Binding the edge of a DSBA-like thioredoxin domain

A protein surface that mixes strand, helix and loop poses several chemical problems at once. Backbone groups need hydrogen-bond partners, nonpolar patches need cover, and charged side chains need water or an opposite charge. Here a 75-residue minibinder meets such a surface on a DSBA-like thioredoxin domain-containing protein from Pseudomonadota. None of these binders has been made or tested, and every structure and outcome is computed.

Target sequence: MIRSADWYFDFVSPYSYLQFKHFHRLPASLKINLVPVLFAGLLNHWGHKGPAEIPSKRVEMYRYCHWYASRLGVPFRTPPAHPFNPLKVLRLTIALGADQKTVETIFDHIWGQGHDIHTEDGFASLVARLDVADVDDKILSADAQTSAT

Starting binder sequence: MSKKDKYVEVVILVYNFNLGSLVGIFKFKFDDDPDAIKEFKKYLKEILEVLFDDDDDDDDDEKKAIKIVIKIYKN

Backbone model:
Amino acid sequence: MIRSADWYFDFVSPYSYLQFKHFHRLPASLKINLVPVLFAGLLNHWGHKGPAEIPSKRVEMYRYCHWYASRLGVPFRTPPAHPFNPLKVLRLTIALGADQKTVETIFDHIWGQGHDIHTEDGFASLVARLDVADVDDKILSADAQTSAT
Amino acid sequence: MSKKDKYVEVVILVYNFNLGSLVGIFKFKFDDDPDAIKEFKKYLKEILEVLFDDDDDDDDDEKKAIKIVIKIYKN
């Protein structure tokens, strides 16, 4: 018996967005738990920089993701400030329970519509879209960072 | 020997080495028995077929750089 199936993701990654958009194509019997994690922490553990930190690799990443989104038939718009610091949105997601609707709303906001969450005003716009009360207390109480396996 | 709980844990890291980009991480935990292993192989096949097009003859260099690393842990 399969006991658990977990998928680890980071909102800073357009690859995470595109993988998430495939999940509706998987059989309904395959249930995957959504686990927010800080990819930058994992990459530092392995001694790698993320592609968003390297300008030439960032352009290649956007080109690939744009092509792949077109293949999938899903919207893809790069936010104006990428890379952004994902800690607040990851902590918020953990505090909200990381359910499919919450994760989908945030991914669609950032990568489907290309909305900015880098600035304080941009993040506040996302919070308003989620209709979340006491967001600062929830973020302070949540641990968005997880240990690498 | 007394075994209270036998399980397998599989971690699948997917990333693009040319870009240094982590594409995704899957983690499965299942019983260490033949039926559970068969079910896991079915899920793995379905994930790979849906998420990674395996019929890609005109793939660009970015897809050729995608690497899957599988780590297996037994109790």
């Amino acid at each position: 018996m399969i006991r658990s199936a977990d998928w680890y993701f980071d909102f800073v990654s357009p690859y995470s967005y595109l993988q998430f958009k495939h999940f509706h194509r998987l059989p309904a019997s395959l249930k995957i738990n959504l686990v927010p994690v800080l990819f930058a922490g994992l990459l530092n553990h392995w001694g790698h920089k993320g592609p968003a930190e390297i300008p030439s690799k960032r352009v290649e990443m956007y080109r690939y993701c744009h092509w792949y989104a077109s293949r999938l038939g899903v919207p893809f718009r790069t936010p104006p400030a990428h890379p952004f610091n994902p800690l607040k949105v990851l902590r918020l997601t953990i505090a909200l329970g990381a359910d499919q609707k919450t994760v989908e709303t945030i991914f669609d906001h950032i990568w489907g519509q290309g909305h900015d969450i880098h600035t304080e005003d941009g993040f506040a716009s996302l919070v308003a879209r989620l209709d979340v009360a006491d967001v600062d207390d929830k973020i302070l109480s949540a641990d968005a960072q997880t240990s690498a396996t | 020997m007394s075994k209270k709980d036998k399980y397998v844990e599989v971690v699948i890291l997917v990333y693009n080495f040319n870009l240094g980009s982590l594409v995704g991480i899957f983690k499965f935990k299942f019983d260490d028995d033949p039926d559970a292993i068969k079910e896991f192989k079915k899920y793995l096949k379905e994930i790979l077929e849906v998420l990674f097009d395996d019929d890609d003859d005109d793939d660009d260099d970015e897809k050729k750089a995608i690497k899957i690393v599988i780590k297996i842990y037994k109790n």

In the starting model, the binder's second strand pairs with the target backbone between Met1 and Tyr8, while its first helix lies near the target's Ile2, His22 and Leu30. All mutations are in the binder. Each variant is made from, and compared with, the best design so far, called the working design.

The first variant combines Val23Ala and Asp33Lys. Val23 rests against target Tyr15, and Asp33 grazes target Met1. The pair is predicted to weaken binding and is set aside. Ala23 still meets Tyr15 and Lys33 finds no steady partner, while binder Asp5 and Lys6 lose their hold on target Arg3. That loss may matter, but it cannot be assigned to either mutation.

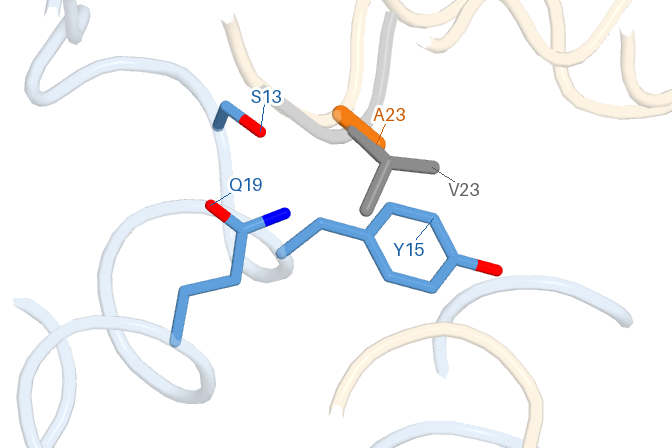
Val23Ala near target Ser13, Tyr15 and Gln19, with the old side chain gray, the new one orange and target residues blue. Here and below, any dashes link polar atoms that lie close in one sampled model; only those that persist from model to model count as bonds in the text.

Ser21Tyr alters a loop residue touching target Tyr15 and Pro51, and Phe26Pro a strand residue lying against target Trp7 and Phe23. With both, we see far looser predicted binding, and no reliable placement of the binder. Proline is a plausible cause, since it removes an aromatic ring and suits a strand poorly, but the bulky tyrosine may contribute.

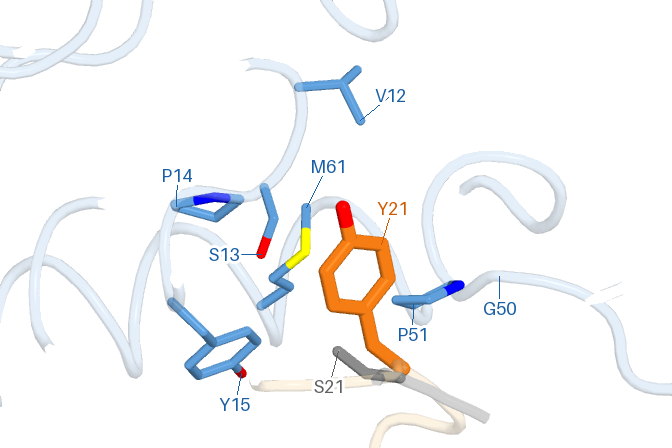
Ser21Tyr amid target residues including Ser13, Tyr15, Pro51 and Met61.

Asp33Ile changes only the loop residue that brushes target Met1. Under this mutation, computed affinity holds about steady, and the working design stays. Ile33 makes no lasting contact, and target Arg3 trades binder Asp5 for Asp35 as its salt-bridge partner. Position 33 seems to contribute little directly.

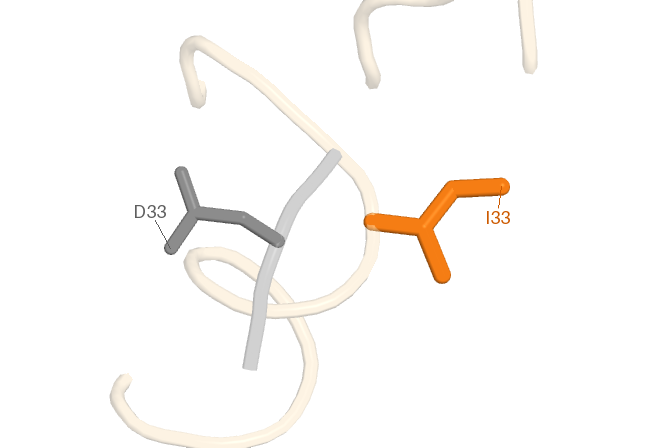
Asp33Ile, with the old binder laid onto the new pose and no target residue close enough to draw.

Phe26His, Asp31Tyr and Asp53Gln come together. Phe26 covers target Trp7 and Phe23, Asp31 hydrogen-bonds to target Met1 and pairs with Arg3, and Asp53 pairs with target Arg71. The combination greatly weakens modelled binding, leaving no credible complex. It removes salt bridges and puts a more polar ring on a hydrophobic patch, and either could be responsible.

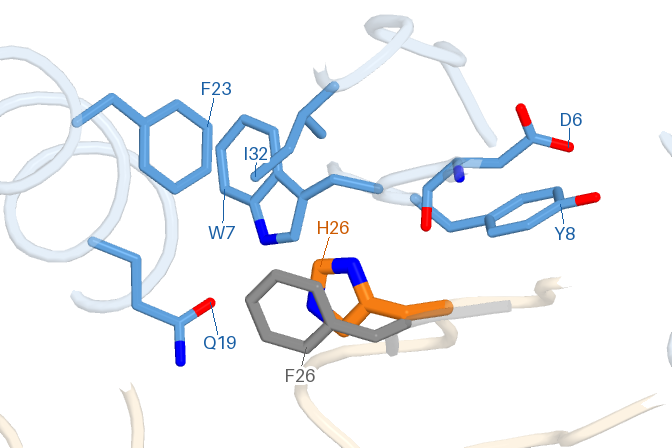
Phe26His near target Trp7 and Phe23, with the variant laid onto the earlier design's pose.

Phe26Lys replaces the same ring, while Lys27Val alters a neighbor whose backbone pairs with target Asp6. If we introduce both, predicted binding is far looser and the binder's position becomes uncertain. Valine generally suits a strand, so suspicion falls on placing a charge against the target's aromatic side chains, though lysine is not tested alone.

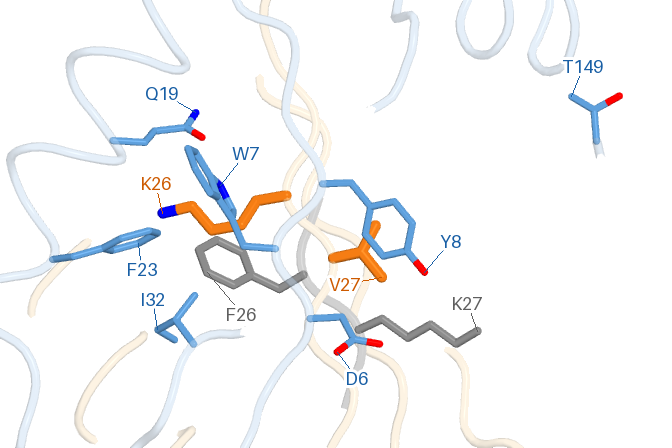
Phe26Lys and Lys27Val beside target Asp6, Trp7, Tyr8 and Phe23.

The next variant carries Leu19Gln, Phe40Trp and Glu62Leu. Leu19 touches target Lys57 and Glu60, Phe40 just reaches target Ile2, and Glu62 sits near the like charge of Glu60. Predicted affinity goes down, and the variant is dropped. Gln19 hydrogen-bonds to target Tyr15 and the Glu60 backbone, Trp40 meets target Ala5 and Leu30, and Leu62 meets target Tyr64. These apparent gains do not explain the decline, although binder Asp5 and Asp31 do lose contacts at the target's N-terminus.

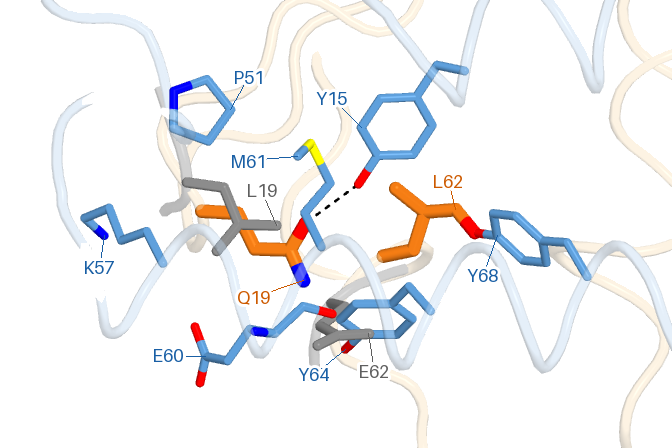
Leu19Gln and Glu62Leu near target Tyr15, Lys57, Glu60 and Tyr64.

Leu22Gln changes a loop residue that leans on target Phe39. This single mutation is predicted to weaken binding sharply, and no dependable pose emerges. Glutamine is about the size of leucine, so polarity is the likely problem: its amide would give up water for surroundings that offer little hydrogen bonding.

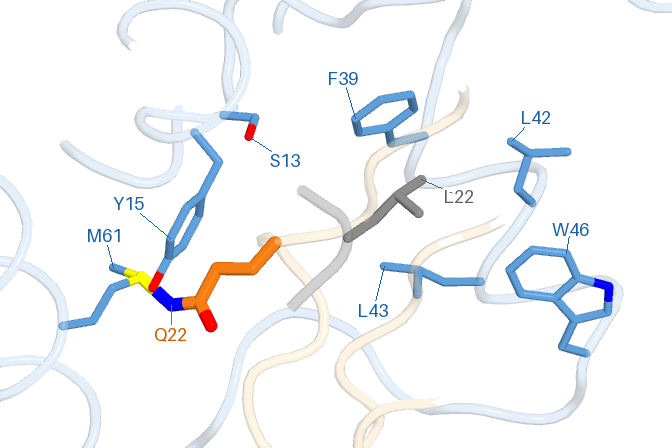
Leu22Gln near target Phe39, Leu42, Leu43 and Trp46.

Val14Phe enlarges a residue of the binder's first strand that has no steady target contact. With it we see tighter predicted binding, and this variant becomes the working design. The ring only skims target Gln19, but on the binder's helix Tyr43 gains a hydrogen bond to target Ser29 and Val50 reaches target Arg25. The benefit may be indirect, through a slight reseating of that helix.

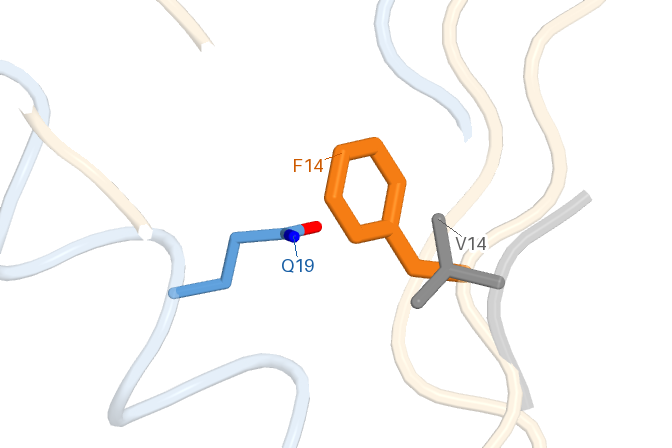
Val14Phe beside target Gln19.

Val23Ala now appears alone, trimming the side chain that rests on target Tyr15. Computed affinity is essentially unchanged, so the mutation is not adopted. Ala23 keeps Tyr15, touches target Gln19 and forms a backbone hydrogen bond to target Ser16, while binder Asn18 loses one to target Lys57. The gains and losses may simply cancel.

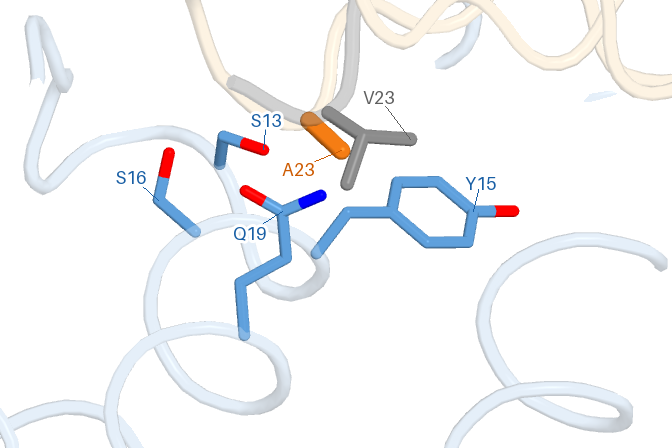
Val23Ala near target Ser13, Tyr15, Ser16 and Gln19.

Val23Ala is then joined by Leu13Glu and Phe52Asn. Leu13 lies against target Trp46, and Phe52 has no regular partner on the target. The trio strengthens predicted binding, and all three mutations enter the working design. Ala23 again bonds to target Ser16 and binder Asn16 gains contact with target Tyr15, but Glu13 scarcely reaches Trp46 and Asn52 makes no steady contact. Since Ala23 alone was neutral, the gain probably needs at least one of the others, for reasons the contacts leave unclear.

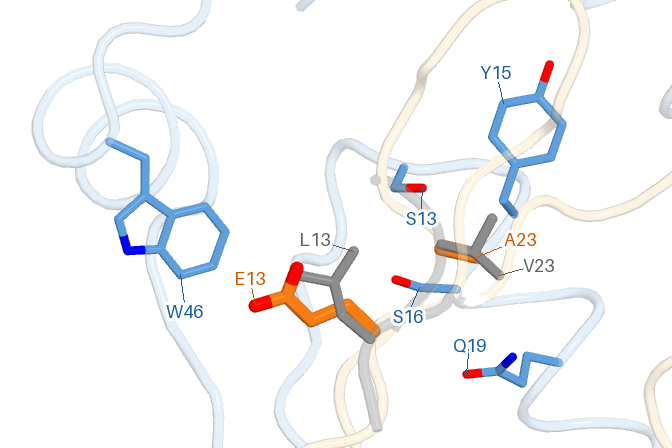
Val23Ala and Leu13Glu with target Tyr15, Ser16, Gln19 and Trp46.

Phe28Gln and Phe40Tyr alter two rings near target Ile2. Phe28 also covers target Ala5 and Leu30, whereas Phe40 is at the fringe. If we introduce the pair, modelled binding is much looser, without a trustworthy pose. Both add polarity to a nonpolar cluster, and glutamine, the more drastic change at the more engaged position, is the likelier cause.

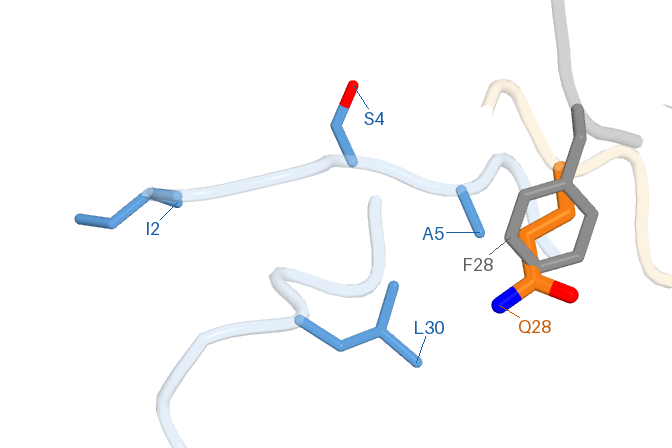
Phe28Gln near target Ile2, Ser4, Ala5 and Leu30.

Ile25Phe is paired with Val50Asp. Ile25 meets target Tyr8 through both backbone and side chain, and Val50 nestles against target His22, Arg25 and Leu26. Under these mutations, predicted affinity falls steeply and no convincing complex forms. The larger ring might crowd the strand pairing, or the carboxylate might be too buried, despite the nearby arginine.

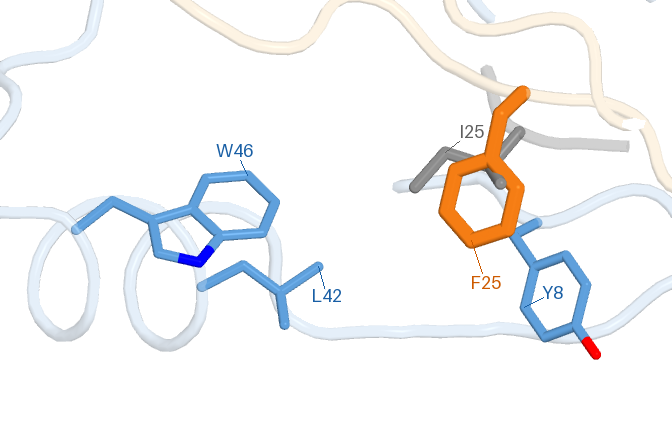
Ile25Phe near target Tyr8, Leu42 and Trp46.

Glu13Ile, Leu22Phe and Asp53Phe make up the next variant. Glu13 grazes target Trp46, Leu22 contacts target Phe39 and Ser13, and Asp53 now only brushes target Tyr68. The set leaves predicted binding about the same and is not kept. Ile13 settles on Trp46, Phe22 extends to target Leu42, Leu43 and Trp46, and Phe53 spreads from target Tyr15 and His22 to Tyr68. Position 22 evidently has room for a ring, but the contacts do not reveal why so much added packing brings no gain.

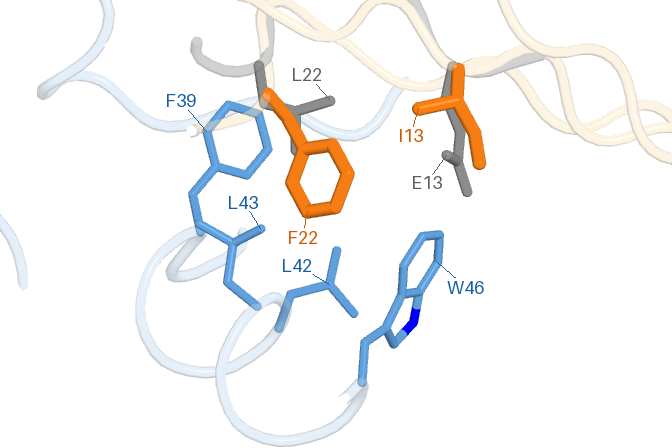
Leu22Phe and Glu13Ile beside target Phe39, Leu42, Leu43 and Trp46.

Leu19Asp and Ser21Met both fall in the loop before the binder's second strand, where Leu19 touches target Lys57 and Ser21 touches target Tyr15 and Pro51. With these we see tighter computed binding, and both pass into the working design. Asp19 hydrogen-bonds to Tyr15, Met21 lies along target Ser13, Pro14, Tyr15 and Met61, and binder Asp5 regains its salt bridge to target Arg3. Flexible methionine plausibly fills space that serine left empty. The credit cannot be divided, and Gln19 bonded to Tyr15 earlier without an overall benefit.

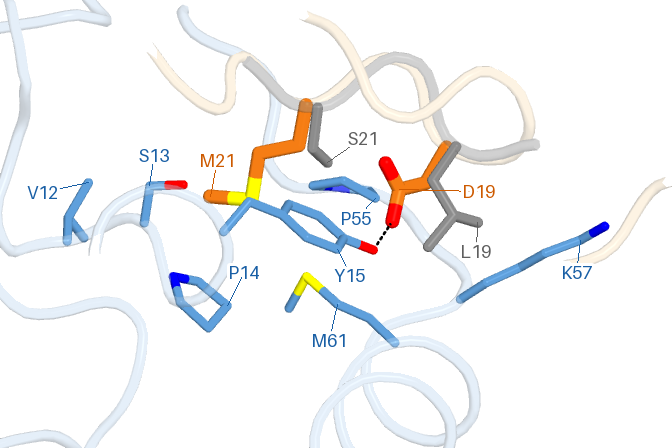
Ser21Met and Leu19Asp near target Ser13, Pro14, Tyr15, Lys57 and Met61.

Asp19Ala removes the side chain bonded to target Tyr15, and Phe28Asp replaces the ring over target Ala5 and Leu30. Predicted affinity goes down drastically, and the binder cannot be placed with confidence. The lost hydrogen bond may count, but this result echoes the variant containing Phe28Gln, suggesting that position 28 needs to stay nonpolar.

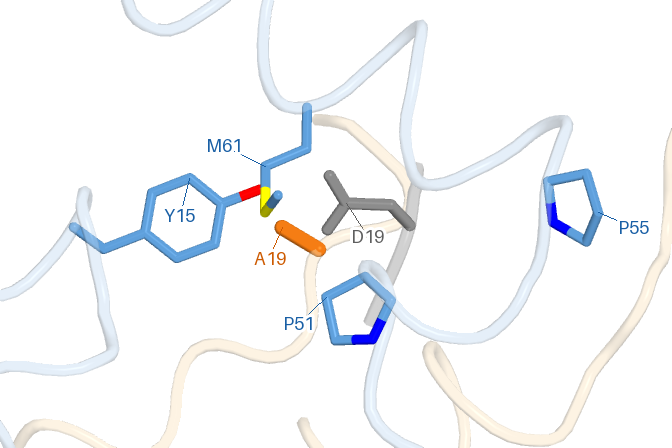
Asp19Ala near target Tyr15, Pro51, Pro55 and Met61.

Phe26Trp comes with Tyr43Phe and Ile66Tyr. Phe26 covers target Trp7 and Phe23, Tyr43 lies on target Ile2, Pro27 and Leu30 while hydrogen-bonding to Ser29, and Ile66 has no steady partner. Together they leave modelled binding roughly unchanged and are not retained. Trp26 keeps its aromatic neighbors, adds target Ala5, Leu26 and Ile32, and hydrogen-bonds to target Gln19, which Tyr66 grazes. Phe43 loses the Ser29 bond, and several contacts with target Arg3 vanish, perhaps offsetting the gains. Unlike proline, histidine or lysine, a large aromatic at position 26 appears compatible with the pose.

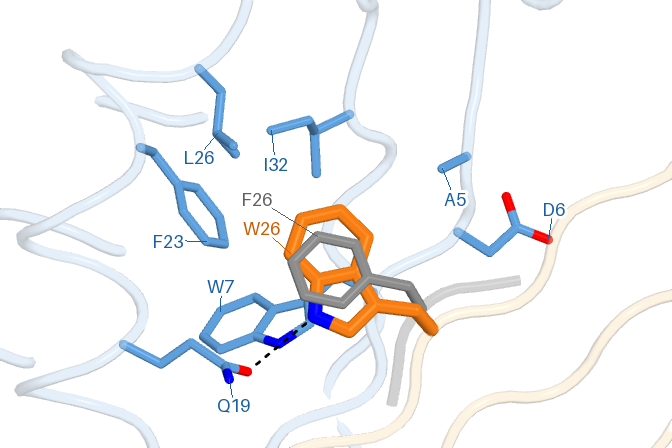
Phe26Trp among target residues including Trp7, Gln19, Phe23 and Ile32.

Phe14Leu alters the ring skimming target Gln19, and Glu39Arg reverses the charge of a helix residue touching target Ile2. If we introduce both, predicted binding stays about level, and the working design stands. Leu14 rests on Gln19 and Arg39 still meets Ile2, although binder Asn16 loses a hydrogen bond to target Tyr15. Position 14 seems not to require a ring, and position 39 probably contributes through its aliphatic stem.

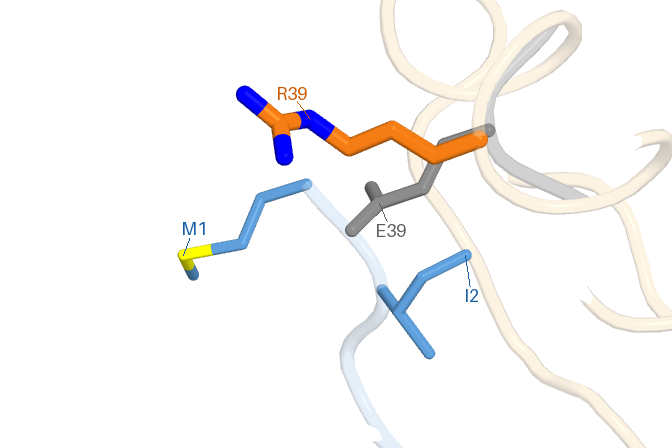
Glu39Arg beside target Met1 and Ile2.

The best design overall is therefore the variant that added Leu19Asp and Ser21Met, which also carries Leu13Glu, Val14Phe, Val23Ala and Phe52Asn. It is predicted to bind far better than the starting binder, with a confidently modelled interface.

Final binder sequence: MSKKDKYVEVVIEFYNFNDGMLAGIFKFKFDDDPDAIKEFKKYLKEILEVLNDDDDDDDDDEKKAIKIVIKIYKN

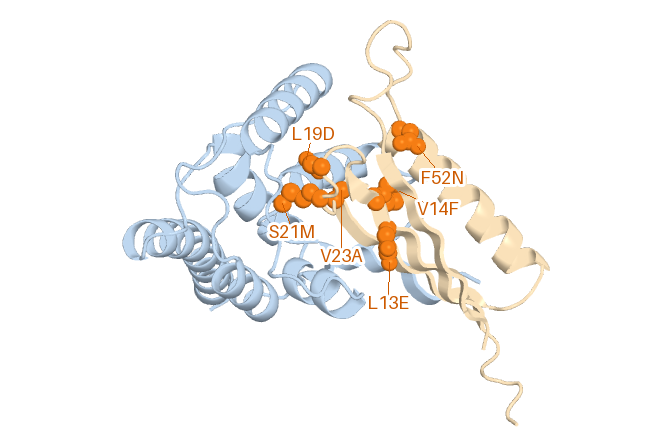
The final complex, with the target pale blue, the binder pale orange and side chains that differ from the start as orange spheres.

For this target, the predictions favor a binder strand, from position 25 to 31, that pairs with the backbone between target Met1 and Tyr8 and presents hydrophobic side chains. They favor phenylalanine or tryptophan at binder position 26 against target Trp7 and Phe23, phenylalanine at 28 against target Ala5 and Leu30, and leucine or phenylalanine at 22 against target Phe39. Around target Tyr15, they favor Asp19 with Met21, supported by Phe14 or Leu14 near target Gln19. The binder's helix is best left nonpolar where it meets target Leu26 and Leu30, and the final model has acidic residues facing target Arg3, Arg25 and Arg71.

The predictions argue against polar or charged side chains at binder positions 22, 26 and 28, against proline in the pairing strand, and against combining Phe25 with Asp50, though only position 22 was tested alone. They also caution against adding hydrophobic bulk for its own sake, since broader contact does not reliably improve computed binding.